# Mutating a minibinder against a 2'-5' RNA ligase family protein

The target was a 2'-5' RNA ligase family protein from Sphingomonadales, and the binder was a 68-residue minibinder.

Target sequence: MGTAPLLITAELPGDVLAWADTLRRAHYPPERNRLRAHVTLFHALPPSAEGEVRRLLADLAKGPPPEARIGGIMNLGRGTAFDVDSPAMVQLHSIMAERLHGLLTMQDDRRLRLHITVQNKVEPAAARALQTELAQLNERRKFVFRGFGLYAWEEGLWREIAQYPFRG

Starting binder: MLTEKELDKLLDKAAKKYEEYMDNIGDEPPDYSSADFKADSMEQFKGMSEEEVKEILKEQGMKFLLED

Computed backbone of the complex, before any changes:
Amino acid sequence: MGTAPLLITAELPGDVLAWADTLRRAHYPPERNRLRAHVTLFHALPPSAEGEVRRLLADLAKGPPPEARIGGIMNLGRGTAFDVDSPAMVQLHSIMAERLHGLLTMQDDRRLRLHITVQNKVEPAAARALQTELAQLNERRKFVFRGFGLYAWEEGLWREIAQYPFRG
Amino acid sequence: MLTEKELDKLLDKAAKKYEEYMDNIGDEPPDYSSADFKADSMEQFKGMSEEEVKEILKEQGMKFLLED
Repeated sequence: MGTAPLLITAELPGDVLAWADTLRRAHYPPERNRLRAHVTLFHALPPSAEGEVRRLLADLAKGPPPEARIGGIMNLGRGTAFDVDSPAMVQLHSIMAERLHGLLTMQDDRRLRLHITVQNKVEPAAARALQTELAQLNERRKFVFRGFGLYAWEEGLWREIAQYPFRG
Repeated sequence: MLTEKELDKLLDKAAKKYEEYMDNIGDEPPDYSSADFKADSMEQFKGMSEEEVKEILKEQGMKFLLED
């Protein structure tokens, strides 16, 4: 059993992933850009939960891919994200949170706001400039999530434990 | 048992490490900061010894928050 916290993501389909990763490569400091673009579902789960988490993700991934839509731009102060609207993914997250009850950090026990971060740890003026630029695109793309990702934070790197593609 | 002042000092260190961990996810939560983490942790660990705090963090995989 590992000793590192676990990260659960909702994984983006190829076209949305490529679009978001292009923005991250342009606007994320390279030394902080450790993962490809994603939506975070749970930030830090205890390592002892890995077996239960793997079973849960495999079971939930048997269902159809959740529909989603890119929403408005979120100002992170020193960064930028796109809001993501997906009632189906919010429901899957709720099922997971119920099954993982008692294992969640205070952060992960809070209300979920699905989002894709494309910029972080820049000066506020740079963040606002990007947000103004991106607002002109009015990106509202619909997509379906590809699957769940499971990672462990080990020795300064994310180790991919597994990917759980949705059926279908 | 940790006094409030001792816990505050311990959790300043932990909050800085927590922020670094979130940076490495590359997905900073829009409405939960390292200050929120510290405030939650102050309440959670009130009245505990340093050893008790370390054990709880270890169970969560978060022992690194208190390491140098």

The target's site included strand residues (L7, T40, H115, T117, W153, W158), loop residues (P5, R32, H43, K121) and a helical stretch (M106, Q107). All structures and outcomes here were computed, and none was measured at the bench. Each step placed mutations in the best binder so far, called the template.

## 1. Y21L + N24S + D31F

Binder Y21 lay against target P5, A44, W153 and W158 and hydrogen-bonded to the H43 backbone. Binder N24 contacted target R34, W153 and W158, and the D31 backbone bonded to target R110. Relative to the template, the mutations left the predicted association about the same, and were not kept. L21 and S24 retained both target tryptophans while F31 reached target R113, perhaps offsetting lost contacts.

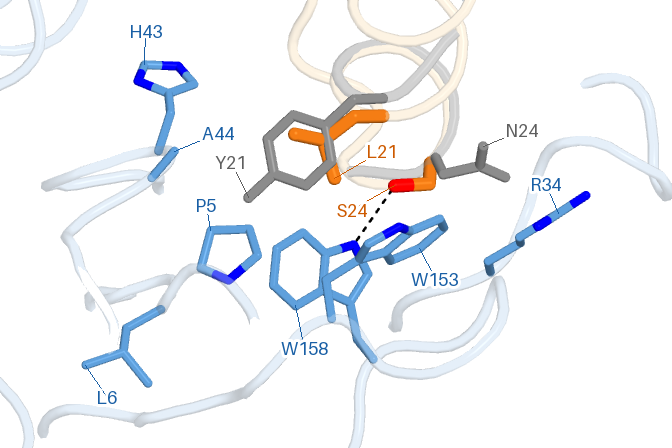
Y21L and N24S near target H43, W153 and W158, with old side chains gray, new ones orange and target residues blue. Here and below, any dashes link polar atoms that lie close in one sampled model; a bond that most other predictions lack is treated as absent in the text.

## 2. N24Y + I25M + P29L

Binder N24 hydrogen-bonded to target R34, I25 nestled against target L7, H43 and W158, and P29 also met H43. Predicted engagement of the target waned. M25 kept its neighbors, but Y24 lost the R34 bond and L29 shifted to target H115; either change may have mattered.

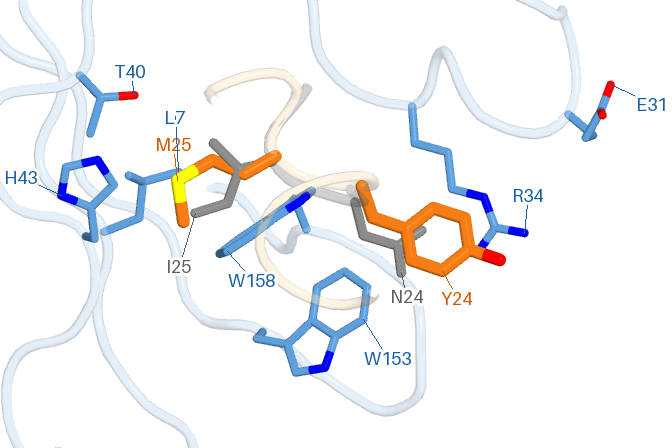
I25M and N24Y near target L7, R34 and W158.

## 3. Y21F + D27N + Y32A

Binder Y21 bonded to target H43, D27 to target T40, H115 and T117, and Y32 rested on target Q107 and R110. There was reason to expect much weaker binding. No reliable pose emerged; removing a hydroxyl, a charge and a ring together may have cost too many anchors.

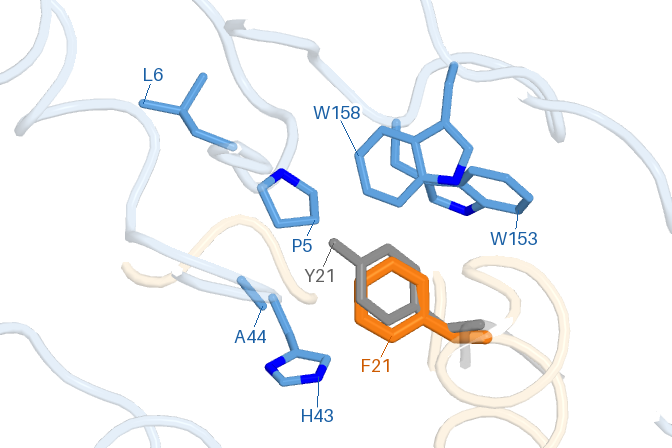
Y21F near target P5, H43 and W153.

## 4. I25E + E59K + Q60N

Binder I25 sat against target L7, H43 and W158, while E59 and Q60 grazed target P46 and P47. Grafting these mutations onto the template greatly loosened its predicted grip. The complex could not be placed with confidence, plausibly because E25 brought charge to a largely nonpolar patch.

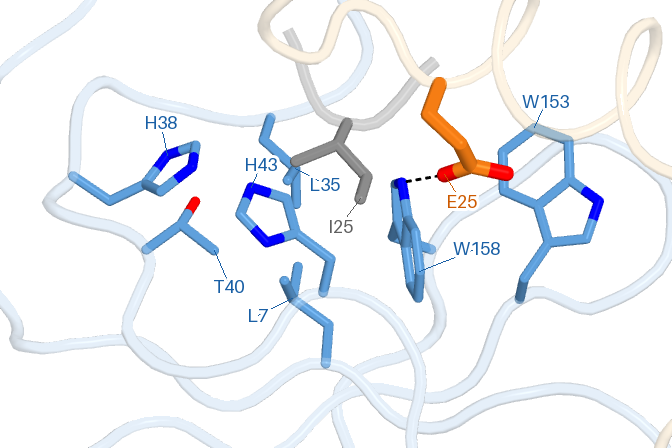
I25E near target L7, H43 and W158.

## 5. P29N + F37W + M62L

Binder P29 touched target H43, M62 touched target P5 and A44, and F37 had no consistent partner. Basically, the mutations pushed predicted binding upward, and this became the template. The new side chains made little contact, but binder E28 gained target L76 and a backbone bond to H115, suggesting that the loop had settled differently.

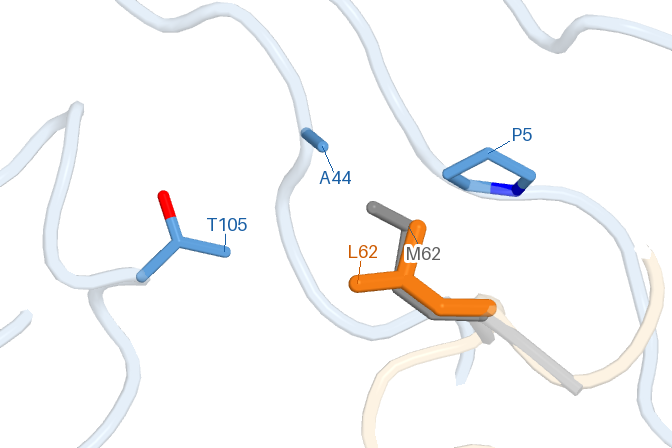
M62L near target P5, A44 and T105.

## 6. M22Q + N29Y + Q60E

Binder M22 leaned on target H43 and Q107, N29 brushed Q107, and Q60 skimmed target P46 and P47. As a variant of the template, this was predicted to be a far weaker binder. All three new residues made only faint contact, and binder E28 lost target L76, possibly displaced by the bulky Y29.

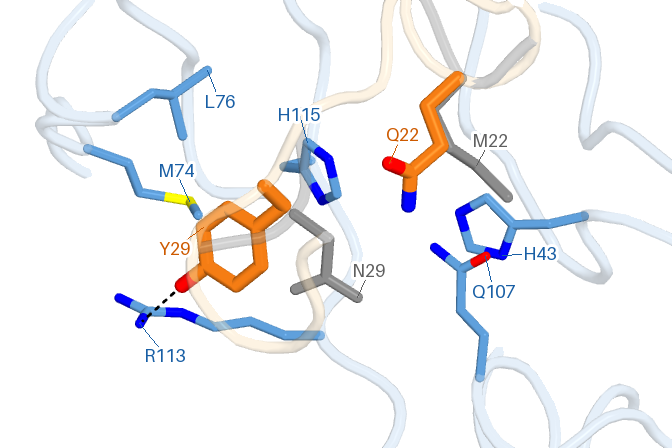
N29Y and M22Q near target H43, L76 and Q107.

## 7. I25K + D27N + Y32A

Binder I25 covered target L7 and W158, D27 bonded to target T40, H43 and H115, and Y32 met target Q107 and R110. Relative to the template, the predicted association weakened sharply. No dependable pose formed, as in step 3, which shared D27N + Y32A; a charge at 25 may have added to the damage.

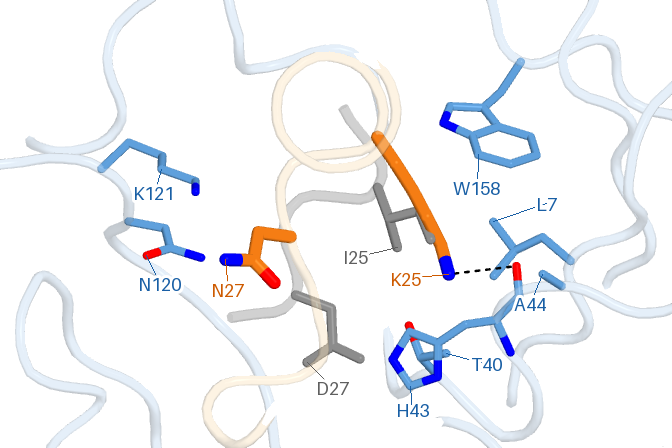
I25K and D27N near target L7, T40 and H43.

## 8. E19D + D23E + I25N

Binder E19 formed a salt bridge with target K121, D23 bridged to both R32 and K121, and I25 occupied its nonpolar patch. Modelled engagement waned steeply. D19 kept its bridge, but E23 bridged only to R32. N25 bonded to target W158 while abandoning L7 and H43, probably a poor trade for hydrophobic burial.

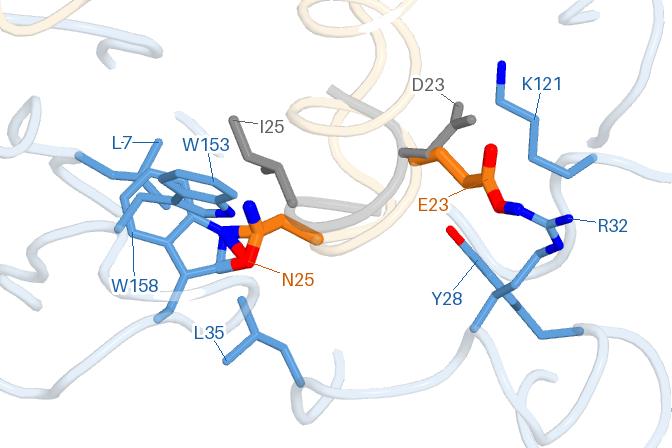
I25N and D23E near target L7, R32, K121 and W158.

## 9. L10F + Y21F + I56E

Binder Y21 bonded to the target H43 backbone, whereas L10 and I56 had no lasting target contacts. There was reason to expect far weaker binding. F21 kept the ring contacts without that bond, but step 1 had tolerated losing it. F10 or E56 may instead have disturbed the binder's own helices.

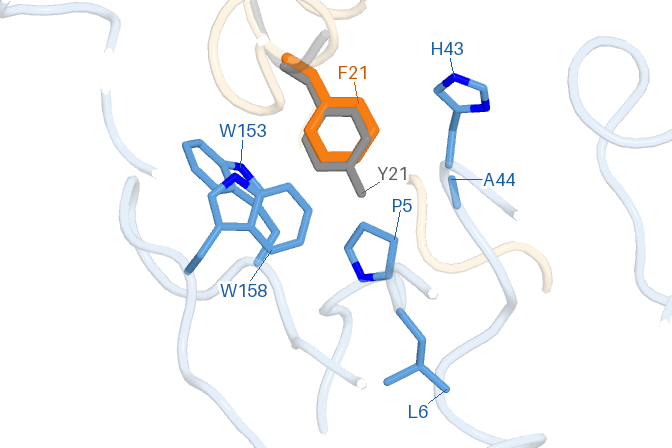
Y21F near target H43, A44 and W158.

## 10. D27H + Y32W + E67W

Binder D27 bonded to target T40, H43 and H115, Y32 lay on target Q107 and R110, and E67 had no regular partner. Grafting in these larger residues severely loosened the predicted grip. No trustworthy pose remained; histidine probably could not reproduce the carboxylate's hydrogen bonds.

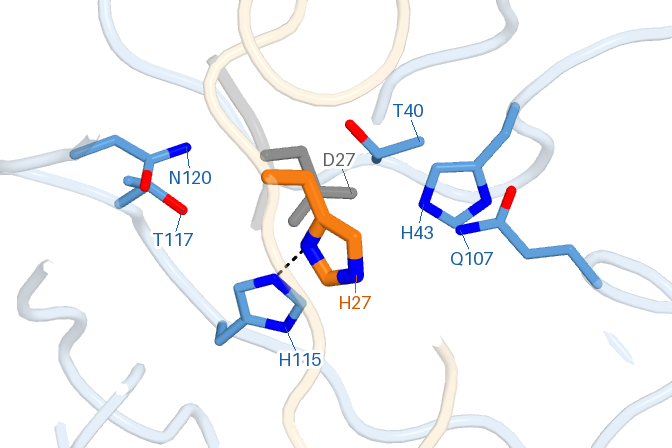
D27H near target T40, H43 and H115.

## 11. I25N + E59S + Q60L

Binder I25 contacted target L7, H43 and W158, with E59 and Q60 at the fringe near target P46. Basically, predicted binding went far downward. S59 and L60 stayed peripheral, and N25 again lost target L7 and H43, supporting a need for hydrophobic bulk there.

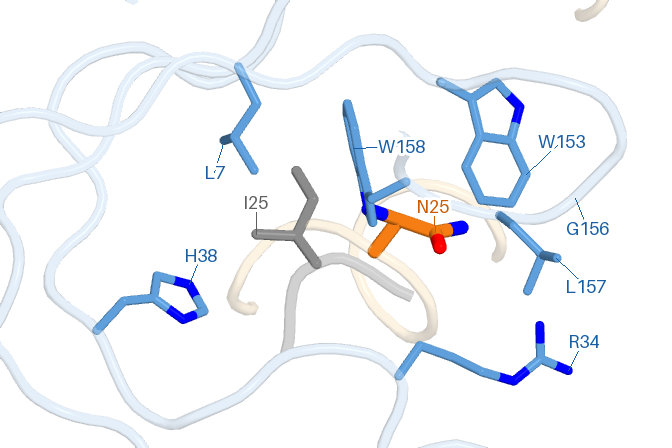
I25N near target L7, W153 and W158.

## 12. D27E + D31E + Y32E

Binder D27 held target T40, H43 and H115, D31 grazed target R110 and R113, and Y32 met target Q107 and R110. This variant was predicted to be a much weaker binder. E27 kept only H43 of those partners, E31 swung to target K121, and E32 lost steady contact. The loop appeared to have shifted out of place.

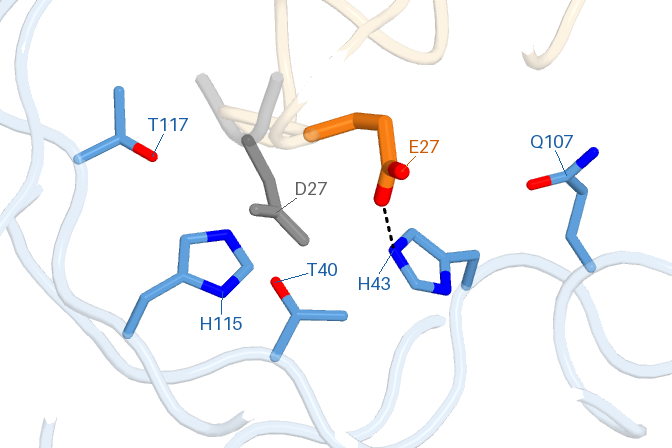
D27E near target T40, H43 and H115.

## 13. E28N + S41A + Q44K

Binder E28 contacted target L76, N120 and H115, Q44 touched target M106, and S41 had no stable partner. Relative to the template, the mutations strengthened the predicted association and were carried forward. N28 hydrogen-bonded to target N120, and binder W37 now rested on M106. Either could have helped, since A41 and K44 made only slight contact.

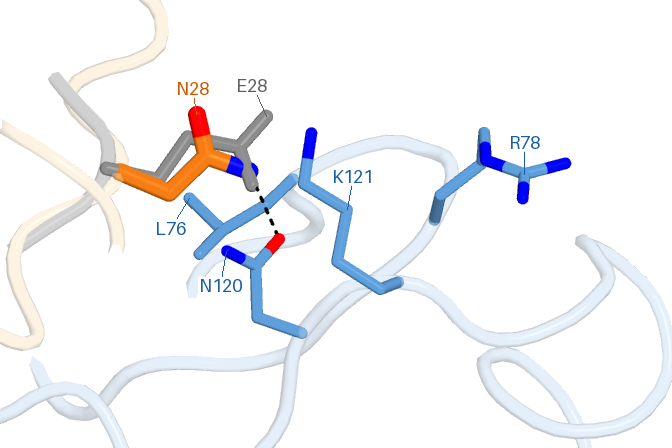
E28N near target L76 and N120.

## 14. D23F + I25L + F64L

Binder D23 bonded to target N120 and K121, I25 met target L7, H43 and W158, and F64 covered target P5 and W153. Predicted engagement waned greatly. F23 touched more residues but forfeited the salt bridge, L25 lost a backbone bond to target H38, and L64 lost W153. Added nonpolar contact apparently did not compensate.

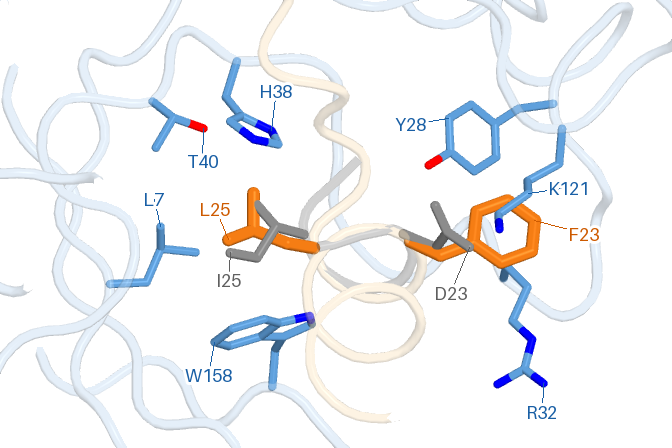
I25L and D23F near target L7, H38 and K121.

## 15. N29L + D31S + F64R

Binder N29 brushed target Q107, D31 formed a salt bridge with target R113, and F64 covered target P5 and W153. Much weaker binding was expected. L29 moved to target H115, as in step 2, and S31 lost the bridge. R64 paired with target E155, perhaps a poor substitute for aromatic packing.

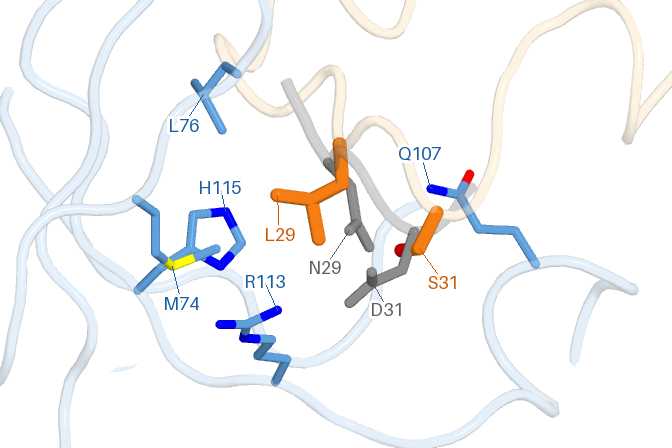
N29L and D31S near target Q107, R113 and H115.

## 16. Y21R + D27E + Y32W

Binder Y21 lay against target P5 and both tryptophans, D27 bonded to target H43 and H115, and Y32 met target Q107 and R110. Grafting these on drastically loosened the predicted grip. With three well-connected residues replaced and the pose uncertain, no single cause stood out.

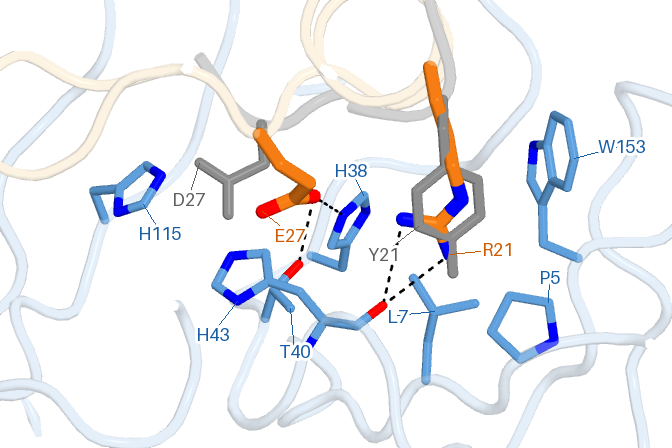
D27E and Y21R near target P5, H43 and H115.

## 17. D23E + A41L + E59D

Binder D23 bonded to target N120 and K121, while A41 grazed target M106 and E59 target P46 and P47. Basically, predicted binding moved downward. E23 bridged to target R32 and K121, and L41 settled on M106. However, the N120 bond and binder E19's bridge to K121 vanished, so the longer acid may have crowded its neighbors.

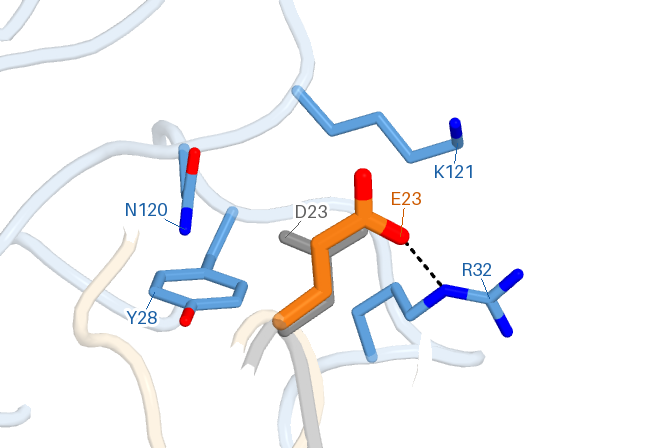
D23E near target R32, N120 and K121.

## 18. M22Q + N28G + E59D

Binder M22 had leaned on target H43 and Q107, N28 contacted target L76 and N120, and E59 was peripheral. This variant was predicted to be a stronger binder and became the template. Binder Q22 and N29 both hydrogen-bonded to target Q107, and the D27 backbone bonded to target H115 and T117. Glycine's flexibility may have let the loop seat better. M22Q and E59D had each appeared in weaker variants, so context seemed important.

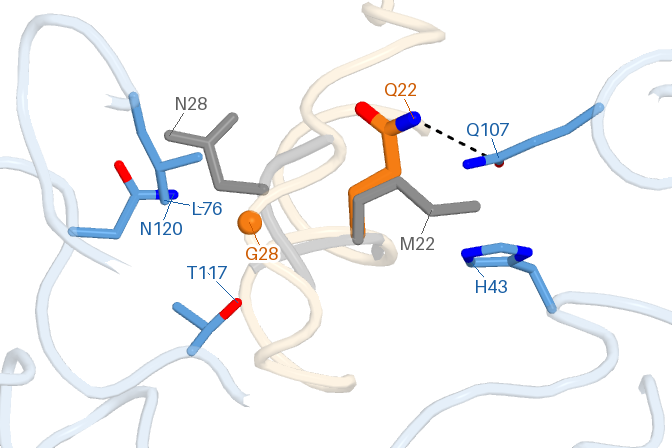
N28G and M22Q near target Q107, T117 and N120.

## 19. Y18R + I25L + F64G

Binder Y18 hydrogen-bonded to target Q107, I25 met target L7, H43 and W158, and F64 covered target P5 and W153. Relative to the template, the predicted association weakened greatly. No credible pose resulted, perhaps because two aromatic anchors disappeared together.

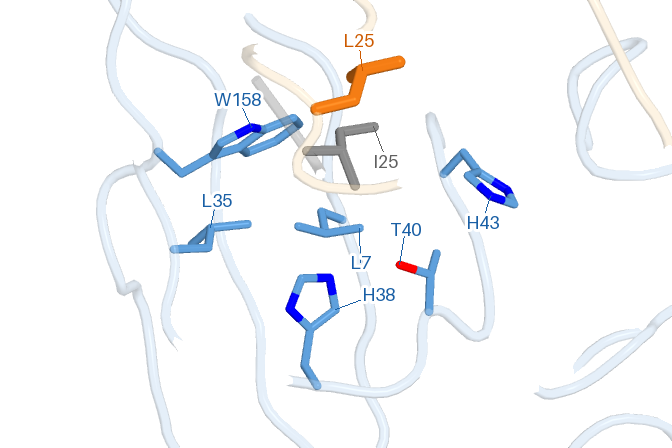
I25L near target L7, H43 and W158.

## The resulting binder and what the target favors

The best design came from step 18 and carried M22Q + E28G + P29N + F37W + S41A + Q44K + E59D + M62L. Its modelled interface was confident, and it was predicted to bind far better than the start.

Final binder: MLTEKELDKLLDKAAKKYEEYQDNIGDGNPDYSSADWKADAMEKFKGMSEEEVKEILKDQGLKFLLED

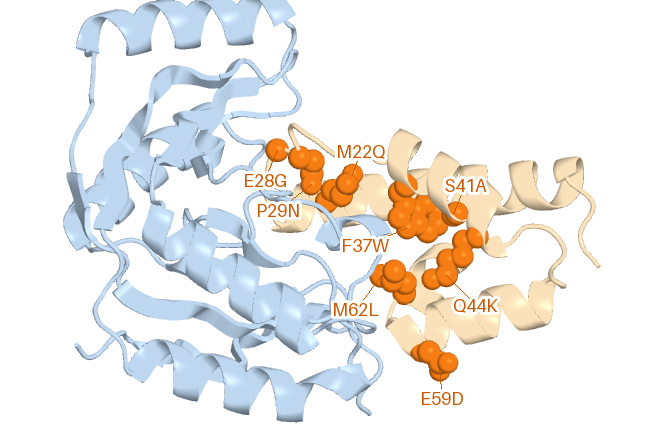
The whole final complex, with the target pale blue, the binder pale orange and side chains that differ from the start as orange spheres.

Because mutations came in groups, single-position preferences remained inferences. The predictions favored hydrophobic binder residues against the target's nonpolar surface: I25 on L7, H43 and W158, and Y21 and F64 on P5 and W153. Near target M106 they favored the binder's aromatic Y32 and W37.

The polar surface favored short acids, with binder D27 at target T40, H43 and H115, and D23, joined by E19, at target K121. Target Q107 suited hydrogen-bonding partners, supplied by binder Y18, Q22 and N29, and the loop fared best with glycine at 28.

The predictions argued against polar or charged residues at binder position 25, where even variants with leucine or methionine fared worse. They also disfavored replacing D23, D27, Y32 or F64, and putting leucine or tyrosine at 29.